Interviewer: The target is a DUF1893 domain-containing protein from unclassified bacteria.

Target sequence: MKEWQEKIDDLQQAGLTLQVEKAGRVIFASAEPMLKPLLLCLQRRRSDMAGATVIDKIVGRAAAYLCVEGKVAEVITPLASHGAQEVLQQAGIPLQAQRVVAQIMNRDNTGPCPMEQLAGQARSAEEFYQALSARIAVKQAQE

Starting nanobody: QVQLQESGGGLVQAGGSLRLSCAASGNTFSIKLMGWYRQAPGKEREFVAAISKKGGTLYADSVKGRFTISRDNAKNTVYLQMNSLKPEDTAVYYCASDPEEYWGQGTQVTVSS

Modelled complex:
């Protein structure tokens, strides 16, 4: 079994959605769903995230944009989308994926994930990060 | 609000054992992962172990086989059993909630040779 596949197994056995490693050490770990953990890692641990390996449960275009914004060295996931491949390839970031699908679907499997729709409208990692940050700020203000 | 309080630190000889506790209080329903980190003087804070709400665990390579993380859901408490302690384990140990939103104030562990 290849080393990156072992990292996927470890993530799943631990019940995690995100694990970020640098120089063989875990620097961030979360079991929170969706993009929240990756976004928080980027916002709070940006310098640690640069050059790190990201092991994430699902990597679509949105997660890939956040990895590009964070300047990560490598992405490992059991499930990636074609959009993630495109984004990471254009940024020169290696992707190791067990499965690749055309599109990441919502929880009900009735259509694309809302964050994938937002990412599809963005032209760059920076544009997506700004759009996502603005969307989160509006939602927090309404609460 | 969540408050985390560590306890169980102290001075111990190499080869000995300690059990750290992290009691969580407040709005703990949403916490999906609890973890332990440590920071030695002059070093960056490093990950030690984590346990998910479903009981899955993750350990740093440096502590695998020596440390065991566990949880008591009825008490909202996470434990770190530290066996075969080494001087290199000397640090302030911090408890943290997922996604590193709340931190305890830390408990000192000192391992003498």
């Amino acid at each position: 079994m290849k080393e990156w596949q072992e990292k996927i197994d470890d993530l799943q056995q631990a019940g995690l959605t995100l694990q970020v490693e640098k120089a063989g050490r875990v620097i961030f770990a979360s079991a929170e769903p969706m993009l929240k953990p990756l976004l928080l890692c980027l916002q709070r641990r940006r310098s640690d995230m640069a050059g790190a390996t990201v092991i994430d449960k699902i990597v679509g275009r949105a997660a890939a944009y956040l990895c590009v914004e964070g300047k990560v060295a490598e992405v490992i996931t059991p499930l990636a989308s074609h959009g993630a491949q495109e984004v990471l390839q254009q940024a020169g970031i290696p992707l190791q994926a067990q499965r690749v699908v055309a599109q990441i679907m919502n929880r009900d499997n009735t259509g694309p994930c809302p964050m994938e729709q937002l990412a599809g409208q963005a032209r760059s990692a920076e544009e997506f990060y700004q759009a996502l940050s603005a969307r989160i700020a509006v939602k927090q203000a309404q609460e | 609000q969540v408050q985390l309080q560590e306890s169980g630190g102290g001075l111990v000889q190499a080869g000995g054992s300690l059990r750290l506790s992290c009691a969580a209080s407040g709005n703990t329903f949403s916490i999906k992962l609890m973890g332990w980190y440590r920071q030695a003087p002059g070093k960056e804070r490093e990950f030690v172990a984590a346990i998910s709400k479903k009981g899955g665990t993750l350990y740093a390579d440096s502590v695998k086989g020596r440390f065991t993380i566990s949880r008591d859901n009825a008490k909202n408490t996470v434990y770190l059993q530290m066996n075969s302690l080494k001087p290199e384990d000397t640090a302030v140990y911090y408890c943290a909630s997922d996604p590193e939103e709340y931190w305890g104030q830390g408990t000192q562990v000192t391992v003498s040779s």

Designer: All structures and outcomes here are computed predictions rather than measurements, so real binding may differ.

Interviewer: Numbering sequentially along each chain, the first candidate changes the binder's Gly56 to Ile in CDR2 and Asp98 to Leu in CDR3. What happens?

Designer: The pair is computed to be strongly unfavorable, so the starting design remains the parent. Gly56 only grazes the target, but Asp98 hydrogen-bonds to target Ser30 and the backbone of Ala31 and Glu32. Leucine's side chain cannot make those bonds, a plausible cause, though the candidate has no reliable binding pose to inspect.

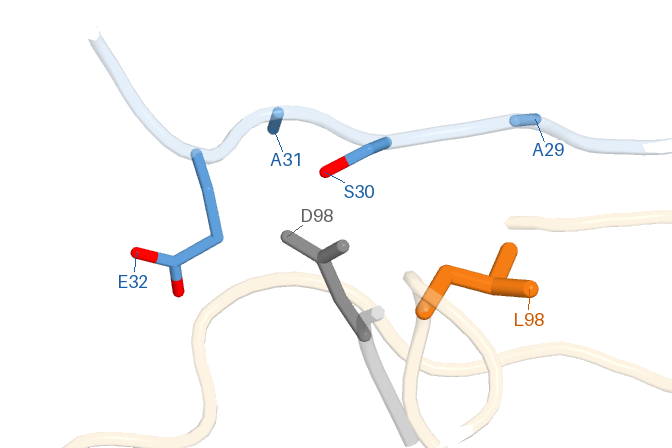
Asp98 to Leu is overlaid on the parent's pose, with the old side chain gray, the new one orange and target Ala29 through Glu32 blue. Throughout, dashed lines are the polar contacts of just the one model drawn; the description keeps to bonds found in a majority of the models.

Interviewer: What about Leu58 to Val, Asp98 to Glu and Glu100 to Leu?

Designer: Together they are computed to be very unfavorable. In the parent, CDR2's Leu58 rests against target Gln19 and Val26, while CDR3's Glu100 meets target Phe28 and forms a salt bridge with Arg45. Shortening Leu58, lengthening Asp98 or removing Glu100's charge could each explain why the binder's placement becomes uncertain.

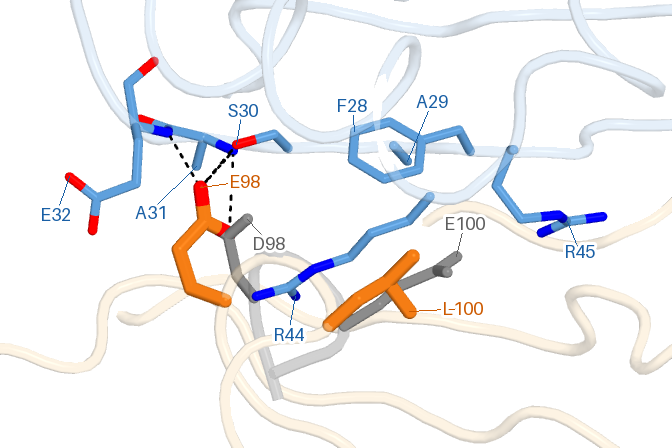
Asp98 to Glu and Glu100 to Leu appear with target Phe28, Ser30, Glu32 and Arg45.

Interviewer: And Leu33 to Val in CDR1, with Glu101 to Asp in CDR3?

Designer: This is also computed to be strongly unfavorable, with no dependable pose. Leu33 lies against target Leu16, Ala29 and Ser30, whereas Glu101 hardly reaches target Arg44. Both mutations keep the chemical class but shorten the side chain, so reach may matter.

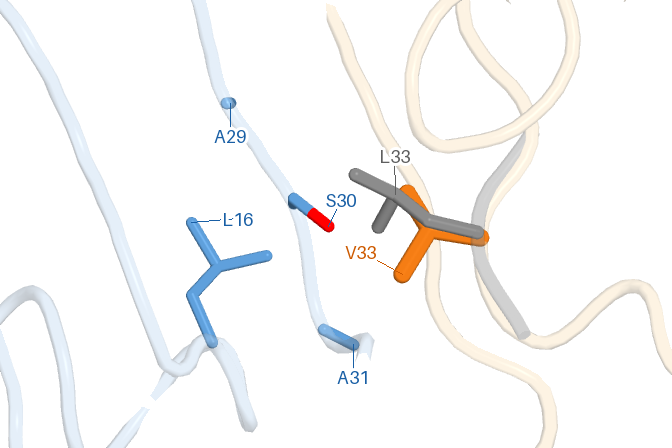
Leu33 to Val is shown with target Leu16, Ala29, Ser30 and Ala31.

Interviewer: How do Lys32 to Tyr in CDR1 and Pro99 to Gly in CDR3 fare?

Designer: They are computed to be favorable, and this candidate becomes the parent. Tyrosine covers the same target patch as lysine: Ala31, Glu32 and Pro33. Position 99 trades proline's packing against target Glu32 and Leu40 for a backbone-to-backbone hydrogen bond with target Ala29, in a strand. Glycine has flexibility and an amide hydrogen that proline lacks, which may suit that strand, but the tyrosine could also contribute.

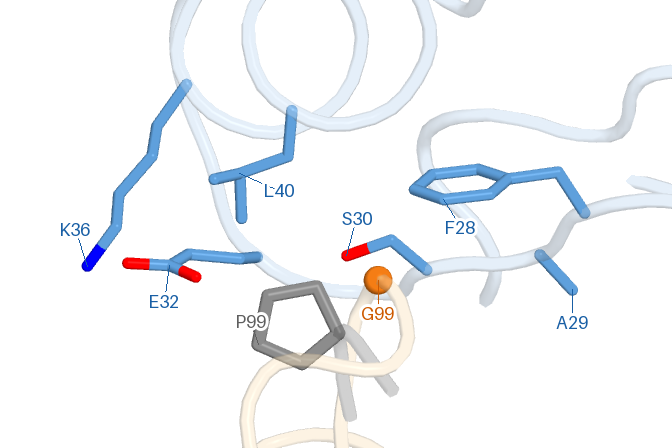
Pro99 to Gly is shown with target Phe28, Ala29, Glu32 and Leu40.

Interviewer: What does Asp98 to Gly do alone?

Designer: It is computed to be unfavorable and is dropped. The hydrogen bonds to target Ser30, Ala31 and Glu32 vanish, leaving only faint contact with Ala29 and Ser30. The binder's Gly99 gains a backbone hydrogen bond to target Arg44, apparently too little compensation. This isolates the aspartate side chain as useful.

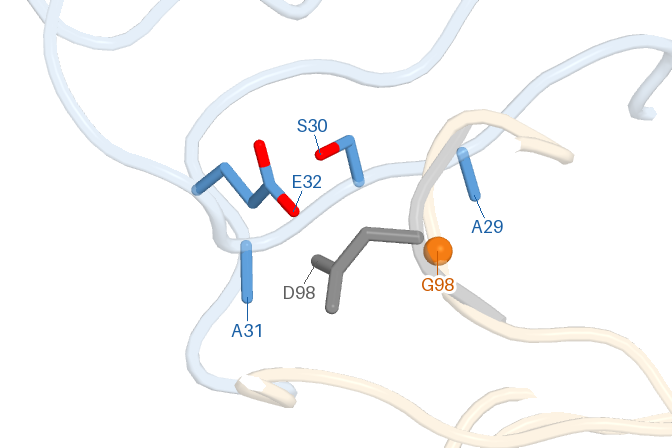
Asp98 to Gly appears beside target Ala29 through Glu32.

Interviewer: Suppose we change Tyr32 to Gly, Leu33 to Gln and Gly99 to Tyr.

Designer: That is computed to be heavily unfavorable. It removes the ring lying against target Pro33, puts a polar group where leucine meets target Leu16, and adds bulk where the backbone bonds to target Ala29. Any of these could hurt, and no trustworthy pose emerges.

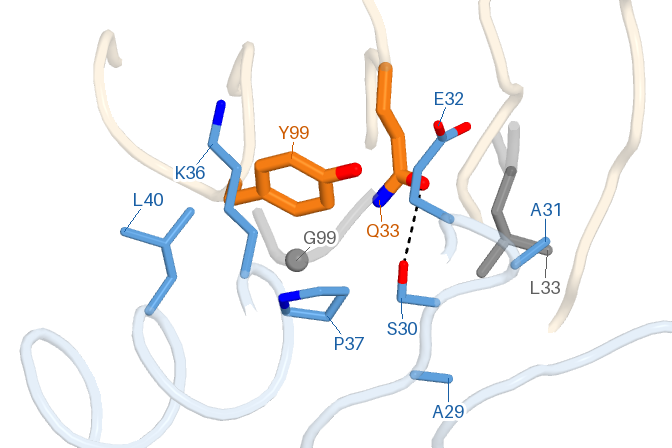
Gly99 to Tyr and Leu33 to Gln appear with target Ala29, Ala31, Lys36 and Leu40.

Interviewer: What about Lys53 to Arg in CDR2?

Designer: It is computed to be essentially neutral, and the parent keeps lysine. Neither side chain holds a lasting contact with the target, and the charge is unchanged.

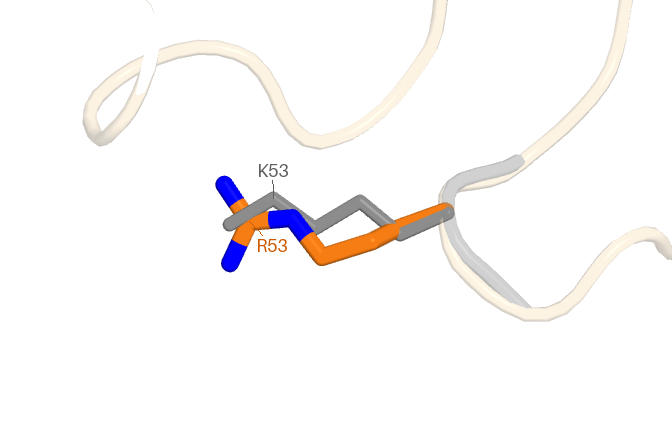
Lys53 to Arg is shown with no target residue close enough to draw.

Interviewer: And Tyr32 to Phe with Asp98 to Val?

Designer: The combination is computed to be strongly unfavorable, and its pose is unresolved. Phenylalanine keeps a ring for the patch around target Pro33, but valine cannot reproduce aspartate's hydrogen bonds to target Ser30, Ala31 and Glu32. I suspect the valine, without ruling out tyrosine's lost hydroxyl.

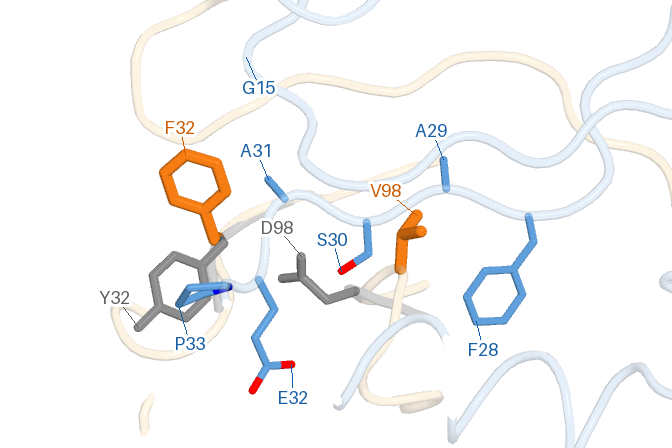
Asp98 to Val and Tyr32 to Phe are overlaid on the parent's pose near target Ser30 through Pro33.

Interviewer: What follows from Phe29 to Ser and Met34 to Ile in CDR1, plus Glu100 to Gly?

Designer: This set is computed to be favorable and gives the new parent. Binder positions 29 and 34 have no persistent target contact before or after. Position 100 gives up packing with target Phe28 and Arg45, and the salt bridge to the latter, but keeps a backbone hydrogen bond to Arg44. Meanwhile, binder Glu101 gains contact with target Leu40, and Leu58 loses target Gln19. CDR3 may settle better against the target helix, though the CDR1 mutations could act indirectly.

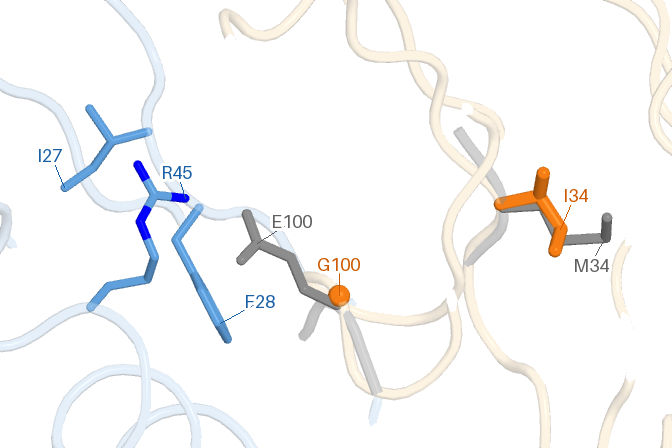
Glu100 to Gly and Met34 to Ile appear with target Ile27, Phe28 and Arg45.

Interviewer: How about Asp98 to Phe and Gly100 to Ser?

Designer: They are computed to be unfavorable by a wide margin, with no clear placement on the target. Serine could in principle keep glycine's backbone bond to target Arg44. The likelier problem is a large nonpolar ring replacing the hydrogen-bond partner of target Ser30, Ala31 and Glu32.

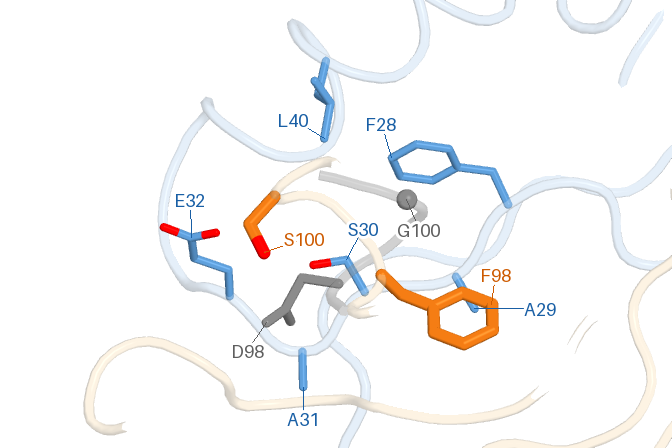
Asp98 to Phe and Gly100 to Ser are overlaid on the parent's pose with target Phe28, Ser30, Glu32 and Leu40.

Interviewer: And Ser52 to Gly in CDR2, with Asp98 to Gly and Gly100 to Arg?

Designer: That candidate is computed to be very unfavorable and cannot be placed reliably. It removes Ser52's hydroxyl, a likely source of the hydrogen bond to target Ala14's backbone, and repeats the costly loss of Asp98. Arginine may also be repelled by target Arg44 and Arg45.

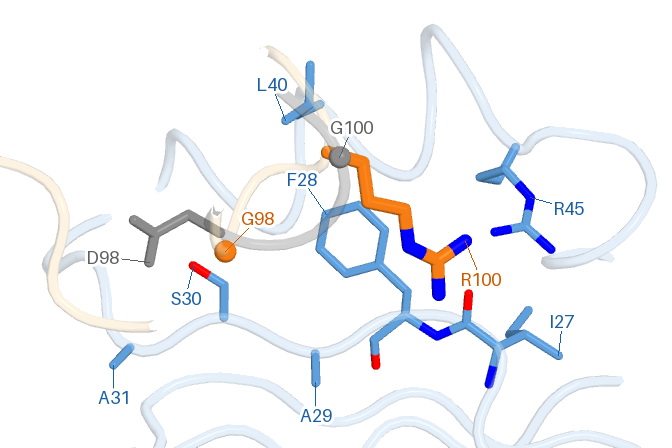
Asp98 to Gly and Gly100 to Arg are overlaid on the parent's pose with target Phe28, Ser30, Leu40 and Arg45.

Interviewer: What of Tyr32 to Arg, Ser52 to Gln and Asp98 to Gln?

Designer: These are computed to be strongly unfavorable too. Glutamine can hydrogen-bond, but may be too long to replace Ser52 at target Ala14 or Asp98 at target Ser30. Arginine also removes the ring beside target Pro33. Without a credible pose, these remain guesses.

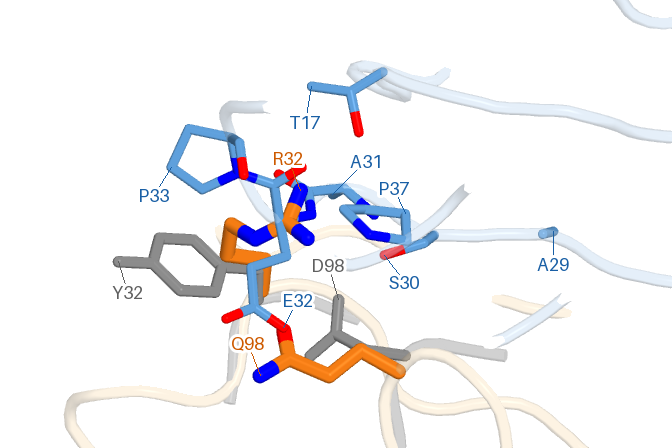
Asp98 to Gln and Tyr32 to Arg are overlaid on the parent's pose near target Ala29 through Pro33.

Interviewer: What happens with Gly99 to Phe and Gly100 to Glu?

Designer: The result is computed to be sharply unfavorable. Phe99 fits against target Phe28, Ser30, Pro37 and Leu40, and Glu100 restores the salt bridge to target Arg45. However, their backbone hydrogen bonds to target Ala29 and Arg44 disappear, and binder Glu101 loses its own backbone bond to Arg44 and its contact with Leu40. The loop's close backbone fit seems worth more than the added side-chain contacts.

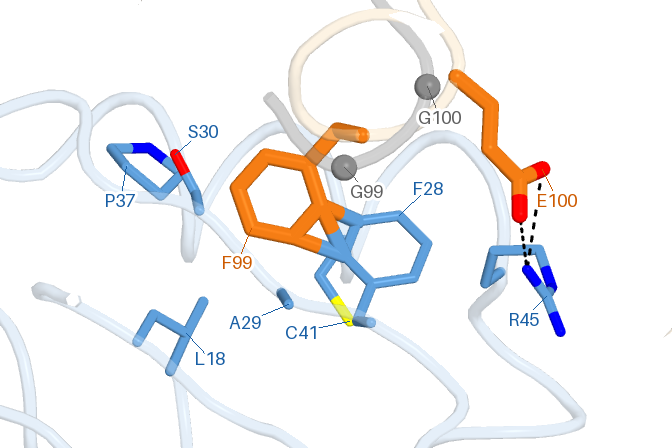
Gly99 to Phe and Gly100 to Glu appear with target Phe28, Ser30, Pro37 and Arg45.

Interviewer: And Leu33 to Ser with Gly100 to Asp?

Designer: The pair is computed to be about neutral, so the parent stays. Ser33 loses leucine's packing with target Leu16, Ala29 and Ser30, but still touches Ala31 and now bonds to its backbone. Asp100 keeps the backbone bond to target Arg44 and adds packing there and at Phe28 and Leu40. Binder Ser52 and Leu58 also gain contacts, while Asp98 loses its hydrogen bonds. Gains and losses appear to cancel.

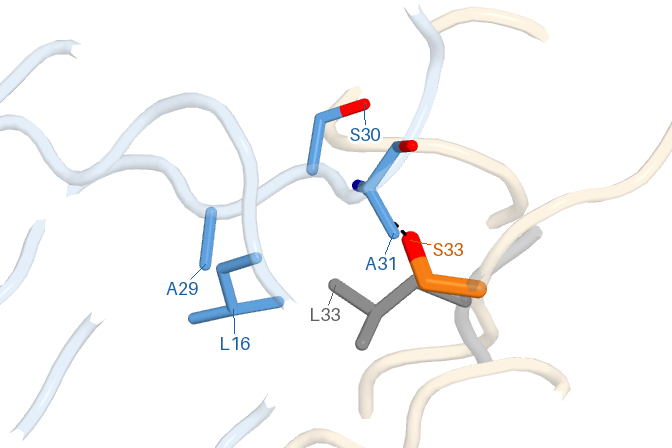
Leu33 to Ser is shown with target Leu16, Ala29, Ser30 and Ala31.

Interviewer: What does Lys54 to Gly in CDR2 do?

Designer: It is computed to be favorable and is kept. Neither residue engages the target consistently. A like-charge approach between binder Glu44 and target Asp48 disappears elsewhere, but the contacts do not clearly explain the gain.

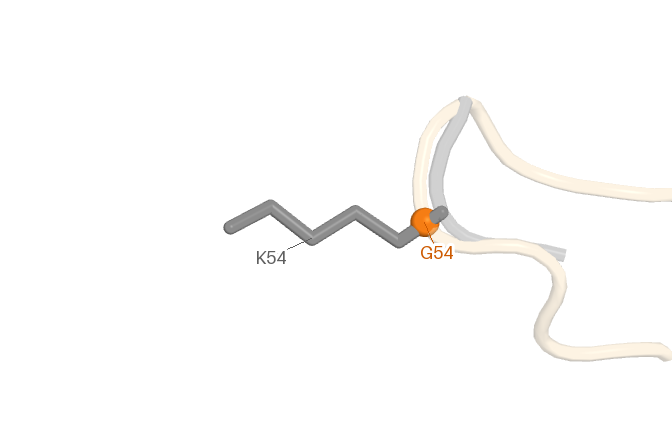
Lys54 to Gly is shown with no target residue near enough to draw.

Interviewer: Which design comes out best overall?

Designer: That one, which is computed to be far more favorable than the start and has a confidently predicted interface. It carries Phe29 to Ser, Lys32 to Tyr, Met34 to Ile, Lys54 to Gly, Pro99 to Gly and Glu100 to Gly.

Final sequence: QVQLQESGGGLVQAGGSLRLSCAASGNTSSIYLIGWYRQAPGKEREFVAAISKGGGTLYADSVKGRFTISRDNAKNTVYLQMNSLKPEDTAVYYCASDGGEYWGQGTQVTVSS

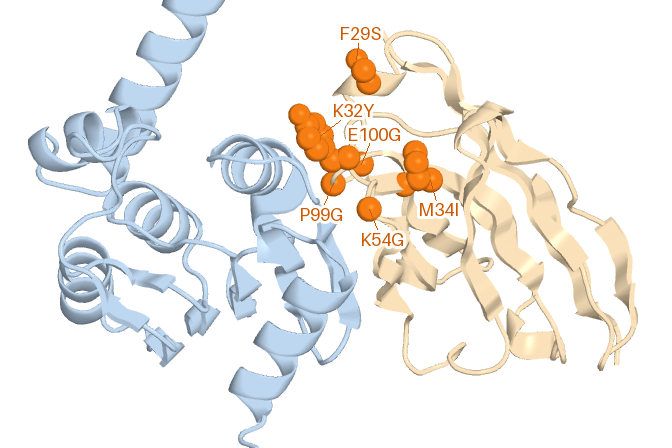
The final complex shows the target in pale blue and the binder in pale orange, with side chains that differ from the start as orange spheres.

Interviewer: So what does this target want from a binder?

Designer: The predictions favor a CDR3 that lies close and hydrogen-bonds. Binder Asp98 holds target Ser30 and the backbone of Ala31 and Glu32, while Gly99 and Gly100 offer their backbones to target Ala29 and Arg44. Binder Glu101 also bonds to Arg44, touches Leu40 and, in the final design, forms a salt bridge with target Lys36.

Around that loop, they favor aromatic Tyr32 against target Ala31 through Pro33, nonpolar Leu33 near target Leu16, framework Phe47 on target Val26, and small, polar Ser52 at target Ala14. Glycine is also preferred to lysine at binder position 54, for unclear reasons.

They argue against replacing Asp98 and, less directly, against large rings at position 99. Positions 33 and 100 have some latitude, since serine and aspartate are tolerated there together. Extra packing or a salt bridge looks like a poor trade when it costs CDR3 its backbone hydrogen bonds.